Substitutions in a minibinder against a long-chain-fatty-acyl-CoA reductase

A tyrosine on a target helix, surrounded by side chains from the binder's strands, was the most distinctive residue of this site. The target was a Bacteroidota long-chain-fatty-acyl-CoA reductase, possibly a single domain of it, and the binder had 91 residues. Every structure and binding outcome below came from computation, and nothing was measured.

Target sequence: MNIKKRIGAFSKLGEILRNYFDKNKSKNNTFLNKWETEIEKQIAEQHFFNAWFTPENVEFALKSWAKLLTKQNIEKWLSGYKINEQKKPKNIGVILAGNIPLVGMHDFVSVLISGNNLIGKLSSKDDSLLKLMTAILCDIEPDFSGNIIFTNNILQNFDAVIATGSNNSARYFEYYFAKYPSLIRKNRNSIAILNGKESDKDLENLSNDVFLYFGLGCRSISKIYVPENYDFDKFFIAFDKWNFISKHNKYANNYDYYKSVYQMNKIGFLDNGFMLLKNDNQIYSPLAVIFYEYYSDIINLAPEINKNINEIQCVVSELNEIENSMPFGTTQNPHLCDYADNADTMKFLLNL

Starting binder sequence: GRQLDFSPEELFIGENMRKLREAVKEIAEEVDDLDEAYERLMEAAERYDIIVLDDNKDYEEDEILFLLKNSEGVEYLLFWSEDLVSLPKIN

Backbone model:
Amino acid sequence: MNIKKRIGAFSKLGEILRNYFDKNKSKNNTFLNKWETEIEKQIAEQHFFNAWFTPENVEFALKSWAKLLTKQNIEKWLSGYKINEQKKPKNIGVILAGNIPLVGMHDFVSVLISGNNLIGKLSSKDDSLLKLMTAILCDIEPDFSGNIIFTNNILQNFDAVIATGSNNSARYFEYYFAKYPSLIRKNRNSIAILNGKESDKDLENLSNDVFLYFGLGCRSISKIYVPENYDFDKFFIAFDKWNFISKHNKYANNYDYYKSVYQMNKIGFLDNGFMLLKNDNQIYSPLAVIFYEYYSDIINLAPEINKNINEIQCVVSELNEIENSMPFGTTQNPHLCDYADNADTMKFLLNL
Amino acid sequence: GRQLDFSPEELFIGENMRKLREAVKEIAEEVDDLDEAYERLMEAAERYDIIVLDDNKDYEEDEILFLLKNSEGVEYLLFWSEDLVSLPKIN
Repeated sequence: MNIKKRIGAFSKLGEILRNYFDKNKSKNNTFLNKWETEIEKQIAEQHFFNAWFTPENVEFALKSWAKLLTKQNIEKWLSGYKINEQKKPKNIGVILAGNIPLVGMHDFVSVLISGNNLIGKLSSKDDSLLKLMTAILCDIEPDFSGNIIFTNNILQNFDAVIATGSNNSARYFEYYFAKYPSLIRKNRNSIAILNGKESDKDLENLSNDVFLYFGLGCRSISKIYVPENYDFDKFFIAFDKWNFISKHNKYANNYDYYKSVYQMNKIGFLDNGFMLLKNDNQIYSPLAVIFYEYYSDIINLAPEINKNINEIQCVVSELNEIENSMPFGTTQNPHLCDYADNADTMKFLLNL
Repeated sequence: GRQLDFSPEELFIGENMRKLREAVKEIAEEVDDLDEAYERLMEAAERYDIIVLDDNKDYEEDEILFLLKNSEGVEYLLFWSEDLVSLPKIN
């Protein structure tokens, strides 16, 4: 199957997803509407199997992929690479996470669009969303059915591995897959740098970077840098639109746990009833906790951030002094070329 | 359930390391709780005089990692998760 057909298939997948979310969609387009009931069922029911997969979070993930999978975006993404159509397909084992809906989707698209075969090891926390994507993709282009295998068992019969893990699982994967070509990605953290002059709207946008997907994953903010004497009252007011998050039992348990730990150890913190702020030099904070640190001069801070850039997935800031920063509210909307862990998955797959 | 993926028994050098291997299998079959698993795995390593070079318990991912070393200097990696327990020889 040539690259043009592969691009066309993923573009058509995106069209089906966009049609599902289109308020003005034609009821007469039987092909574009074919999957409506199954998509609706997956959105509504995932929380029964994984409490983090609320209907709102599953819907947000599907909408995000609907926006990404256009012919234009895919062609722009691939224009940075030389694709050899004569290269023999390799079997790519992918360890699929289950912390965020469709977190493995970029690896799924990358393996298949590069002309390789996917052997996906599904997580017990999400064993259905990529199967839905596969079913739709194979309905569009049946030739993909021979290129995709999912398993809940230990990976076998692979030529190379892609895996993303925590510190523990990434260390395990490095040893376990040492004799194979492998792309082992560690979870990163994301940071925000404030100037103290952000508008209420800027701070509301920042709150999305903190709380989308409950703050799970590498693109959620875990650390903020604020100028000396920063007034957190305005910060908490802007974040109050997320106060409903405390009604989620798993989130609330994390909040209560860390609040208890900090109180028992007499650690100072700020608290708005659903999130904790702790002054800490570390970047990686636990769920429901955001670390913060004061700075006196942005000119000195920016080089410090750049020295540690390999540990950071996203930097959000309105400051012009921060190179390669993203606008507030955008961390959960990466482009196709914005690779996890800044590890170029497409380059890995094309050079096998 | 939880899958077990251990190196072949002949790669477990020394009687104490083979005893630890069997203890890990028993714990993986009996225990679902992360804190209980961590405590029993640590106790088993101590019981069989296996050095714990490094360890980490991760509540967010429900994972445990142990880097182990037997008396012969052979190193093993114990990975514990909801879906998988694995104990490969690594040197």

That tyrosine was target Tyr172, which shared its helix with Asn168, Arg171, Tyr175 and Tyr176. Each step made a substitution in the current lead, initially the starting binder, and was compared with that lead.

1. The first step changed glutamine 3 to serine. On the binder's first strand, Gln3 had rested against target Asn153 and hydrogen-bonded to it and to the Ile154 backbone. The thing to know is that the predicted interaction was left alone, so the lead stood. Serine only grazed this target loop, suggesting that the lost bonds had contributed little.

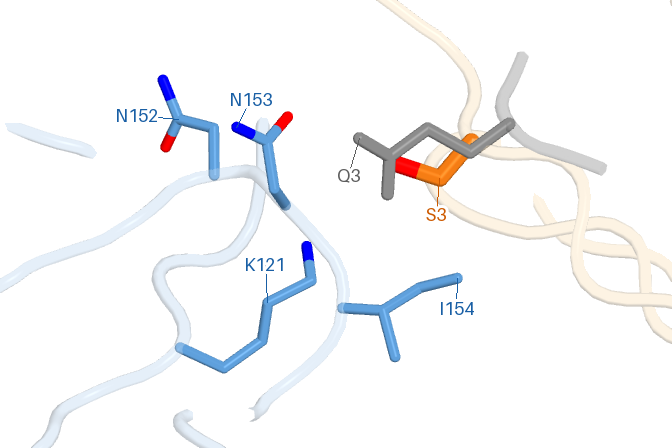
Glutamine 3 to serine near target Asn152, Asn153 and Ile154, with the old side chain gray, the new one orange and target residues blue. Dashes in these pictures mark polar contacts in a single prediction; the text counts only contacts that most of the models share.

2. Next came leucine 4 to arginine, on the same strand, where leucine had brushed target Ile154. The computed outcome, relative to the current lead, was a wash. Arginine found no lasting partner on the target, so this position probably lay outside the working interface.

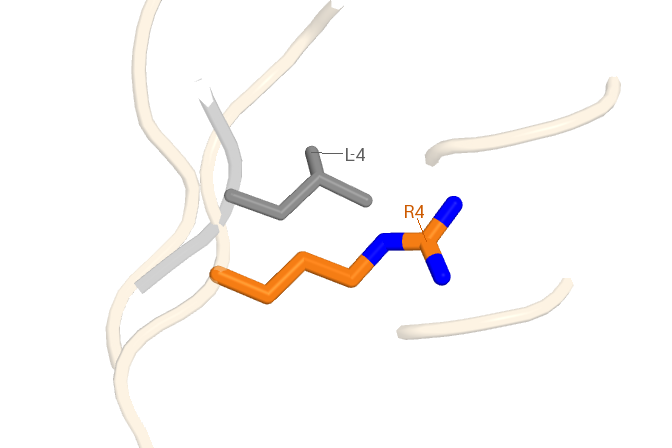
Leucine 4 to arginine, with no target residue near enough to draw.

3. Glutamate 82 to histidine altered a binder loop residue that had been in faint contact with target Ser124 and Lys125. The substitution was predicted to be binding-neutral and was set aside. Histidine made no persistent contact, and the acid's loose approach to the lysine had apparently been dispensable.

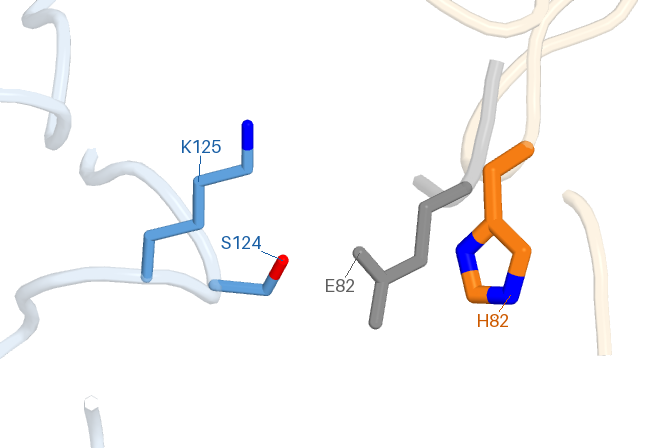
Glutamate 82 to histidine beside target Ser124 and Lys125.

4. Leucine 65 to tryptophan enlarged a third-strand residue that had lain against target Asn168 and Arg171. This weakened the modelled interaction and was dropped. The binder could no longer be placed reliably, perhaps because the indole ring was too bulky for the space against the helix.

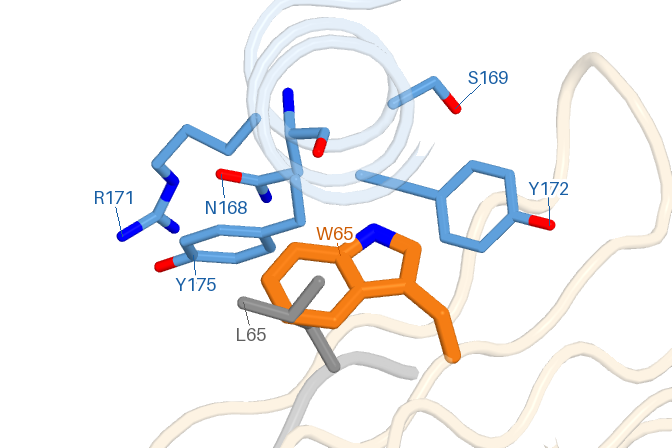
Leucine 65 to tryptophan near target Asn168, Arg171 and Tyr172.

5. Glutamate 63 to leucine, also on the third strand, replaced a side chain that had hydrogen-bonded to target Ser166. Against the current lead, the predicted result was a loss. No dependable binding arrangement emerged. Leucine cannot accept a hydrogen bond, which suggested that the serine hydroxyl needed a polar partner.

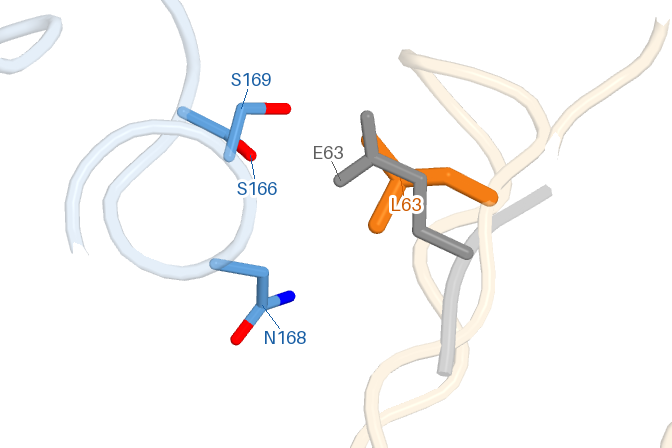
Glutamate 63 to leucine near target Ser166, Asn168 and Ser169.

6. Leucine 84 to isoleucine reshaped a fifth-strand residue that had touched target Ile154 and Tyr172. It was neutral for computed binding and was not adopted. Isoleucine held the Ile154 contact but lost the tyrosine, so the exact shape of this hydrophobic side chain seemed unimportant.

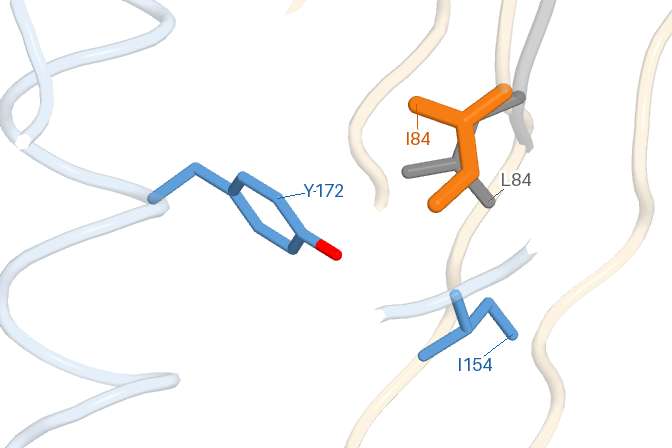
Leucine 84 to isoleucine beside target Ile154 and Tyr172.

7. Glutamate 60 to arginine reversed a charge in a binder loop. The glutamate had hydrogen-bonded to target Tyr284 and the Leu287 backbone. The predicted interaction stayed about the same, as did the lead. Arginine leaned on target Tyr284 and bonded to the backbones of Gly215 and Ser285, apparently trading one set of polar contacts for a comparable one.

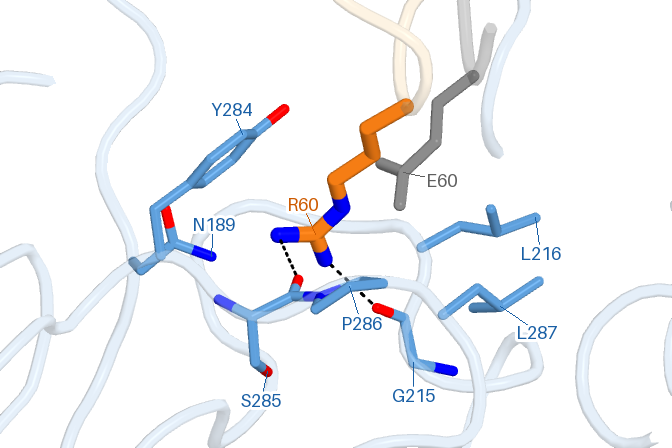
Glutamate 60 to arginine near target Gly215, Tyr284, Ser285 and Leu287.

8. Aspartate 83 to methionine replaced a loop residue that had hydrogen-bonded to both the side chain and backbone of target Ser124. The modelled outcome was a loss relative to the current lead, and the binder's placement became uncertain. A short carboxylate suits hydroxyl and amide donors, and the longer, nonpolar methionine probably could not replace that anchor.

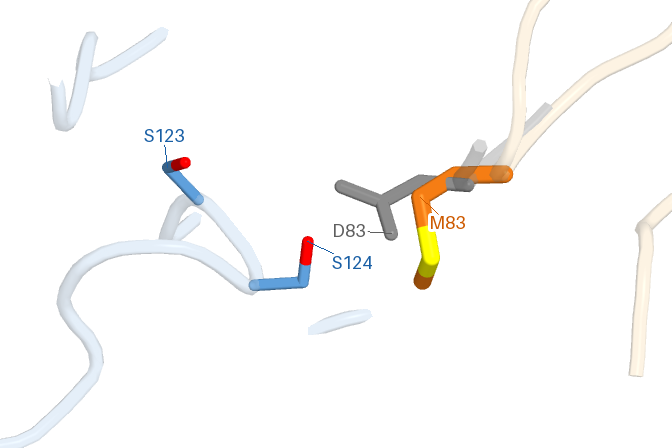
Aspartate 83 to methionine beside target Ser123 and Ser124.

9. Leucine 67 to isoleucine changed a third-strand residue that had only skimmed target Arg171. It was a gain for predicted binding and entered the current lead. Isoleucine touched the arginine just as lightly, so contacts did not explain the result. Side chains branched at the beta carbon favor strands, and this one may have steadied the binder's sheet.

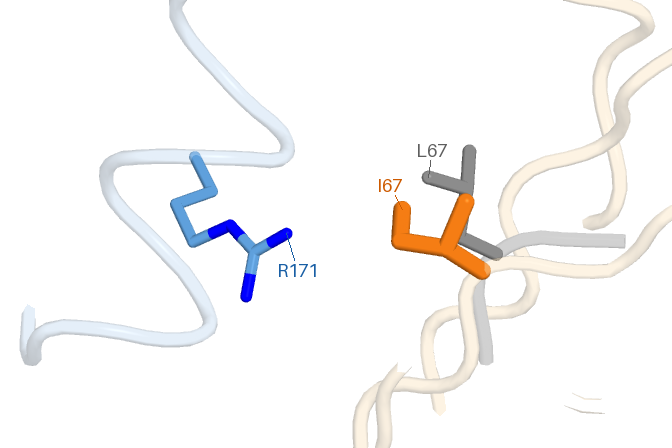
Leucine 67 to isoleucine near target Arg171.

10. Glutamate 61 to arginine reversed the charge of a loop residue lying against target Ser166. The computed interaction weakened, and the glutamate was kept. Arginine preserved that contact, and binder Glu82 even gained a salt bridge to target Lys125. The contacts thus left the result unexplained, although a positive charge near that lysine may have been unfavorable.

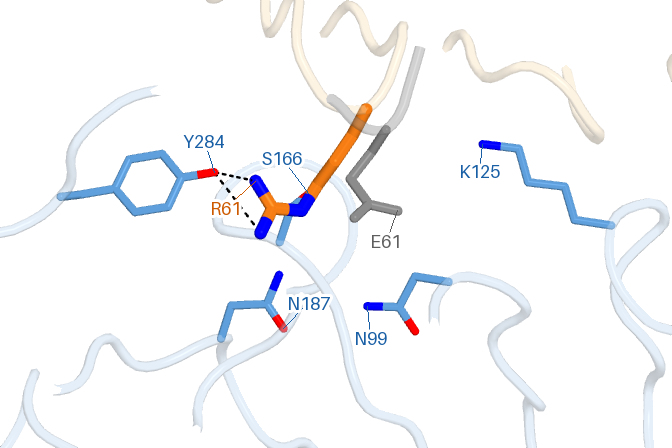
Glutamate 61 to arginine near target Lys125, Ser166 and Tyr284.

11. Glutamate 60 to aspartate shortened the loop side chain that, in the current lead, hydrogen-bonded to target Tyr284. The predicted outcome was a gain, and the substitution was carried forward. Aspartate hydrogen-bonded to target Asn254, Tyr258 and the Leu287 backbone, and nestled against Tyr258, Pro286 and Leu287. Binder Tyr59 also settled onto target Asn254 and Tyr258, while binder Leu84 lost touch with target Ile154. Since arginine had matched glutamate, short reach probably mattered more than charge alone, letting the loop sit closer.

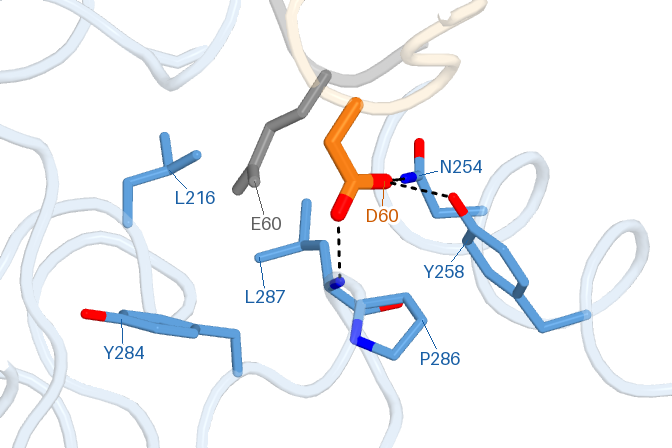
Glutamate 60 to aspartate among target Asn254, Tyr258, Tyr284, Pro286 and Leu287.

12. Aspartate 5 to tyrosine replaced a first-strand residue that had touched target Ile154 and hydrogen-bonded to Tyr176. It was binding-neutral in the prediction and was not retained. The ring lay against both target residues, and this packing may have offset the lost hydrogen bond.

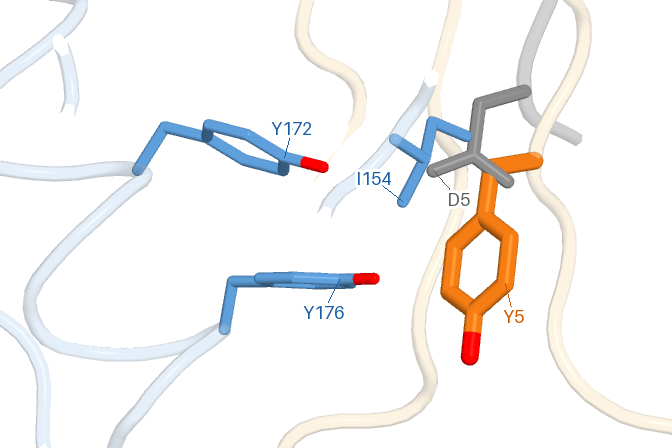
Aspartate 5 to tyrosine near target Ile154, Tyr172 and Tyr176.

13. Isoleucine 67 to tyrosine put a ring where the binder had lightly touched target Arg171. The modelled interaction weakened, so isoleucine stayed. Contact with the arginine remained marginal, and binder Asp5 gained packing against target Tyr176, neither of which accounted for the decline. Tyrosine also suits strands, so side-chain fit within the binder may have mattered more than strand preference alone.

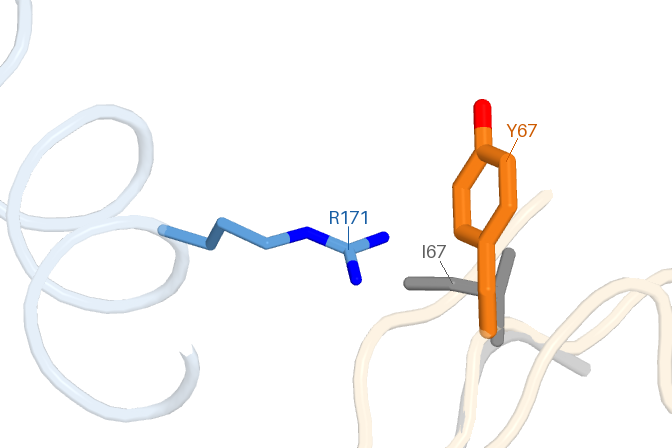
Isoleucine 67 to tyrosine near target Arg171.

14. Proline 88 to phenylalanine changed a fifth-strand residue that had rested on target Tyr172. Compared with the current lead, the computed outcome was a gain, and phenylalanine was adopted. Its ring spanned target Tyr172, Tyr175 and Tyr176. Binder Asp5 gained packing against target Tyr176, while binder Ser86 lost its hydrogen bond to target Tyr172. Broader nonpolar coverage of the aromatic patch probably outweighed that loss.

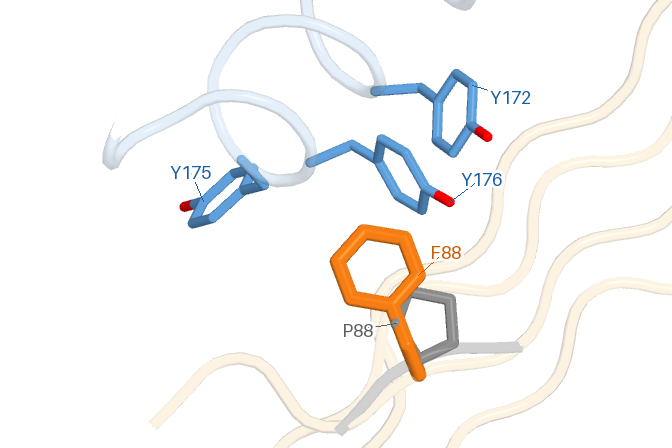
Proline 88 to phenylalanine against target Tyr172, Tyr175 and Tyr176.

15. Leucine 65 to valine shrank the strand residue lying against target Asn168 and Arg171. It was neutral for predicted binding, and leucine remained. Valine kept only the asparagine contact, while the backbone of binder Glu63 gained a hydrogen bond to target Asn168. Taken with step 4, this suggested that the position tolerated less bulk but not much more.

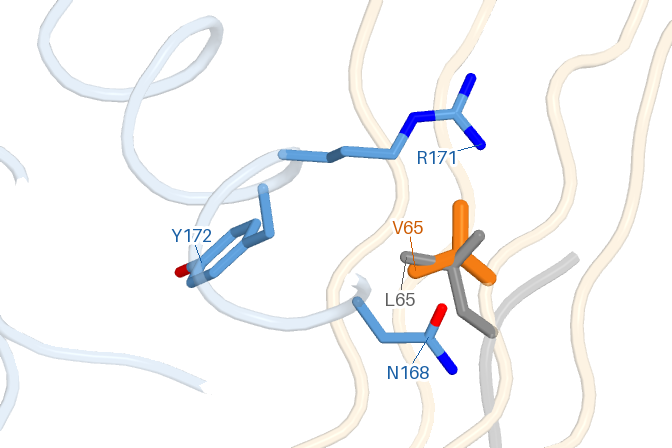
Leucine 65 to valine near target Asn168, Arg171 and Tyr172.

16. Phenylalanine 88 to tyrosine added a hydroxyl to the ring spanning target Tyr172, Tyr175 and Tyr176. This weakened the predicted interaction and was discarded. Only the Tyr176 contact survived, perhaps because the hydroxyl lacked room or a partner and displaced the ring.

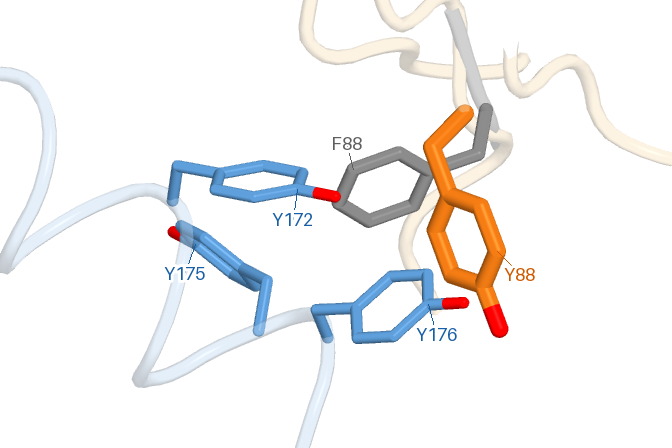
Phenylalanine 88 to tyrosine against target Tyr172, Tyr175 and Tyr176.

The best design combined leucine 67 to isoleucine, glutamate 60 to aspartate and proline 88 to phenylalanine. It was predicted to bind far better than the starting binder, with a confidently modelled interface.

Final binder sequence: GRQLDFSPEELFIGENMRKLREAVKEIAEEVDDLDEAYERLMEAAERYDIIVLDDNKDYDEDEILFILKNSEGVEYLLFWSEDLVSLFKIN

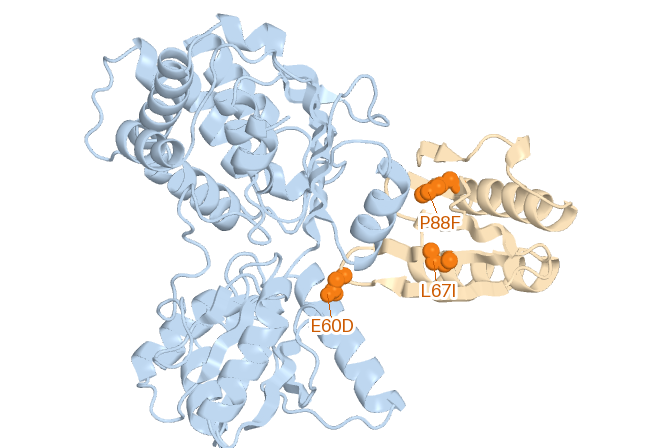
The final complex, with the target pale blue, the binder pale orange and side chains that differ from the start as orange spheres.

Overall, the predictions favored nonpolar coverage of target Tyr172, Tyr175 and Tyr176, with phenylalanine at binder position 88 alongside Leu77, Phe79, Leu84 and Ile90. Around this patch they favored polar anchors on the binder: a short acid at 60 for target Asn254, Tyr258 and the Leu287 backbone, Glu63 for target Ser166, and Asp83 for target Ser124. Binder Asp54 and Asn56 engaged target Arg171 and Asn168, respectively, but were never varied. Binder position 65 suited a modest aliphatic side chain and 67 suited isoleucine, while 3, 4, 5, 82 and 84 tolerated the substitutions tried. The predictions disfavored large rings at 65 and 67, nonpolar replacements at 63 and 83, arginine at 61 and a ring hydroxyl at 88.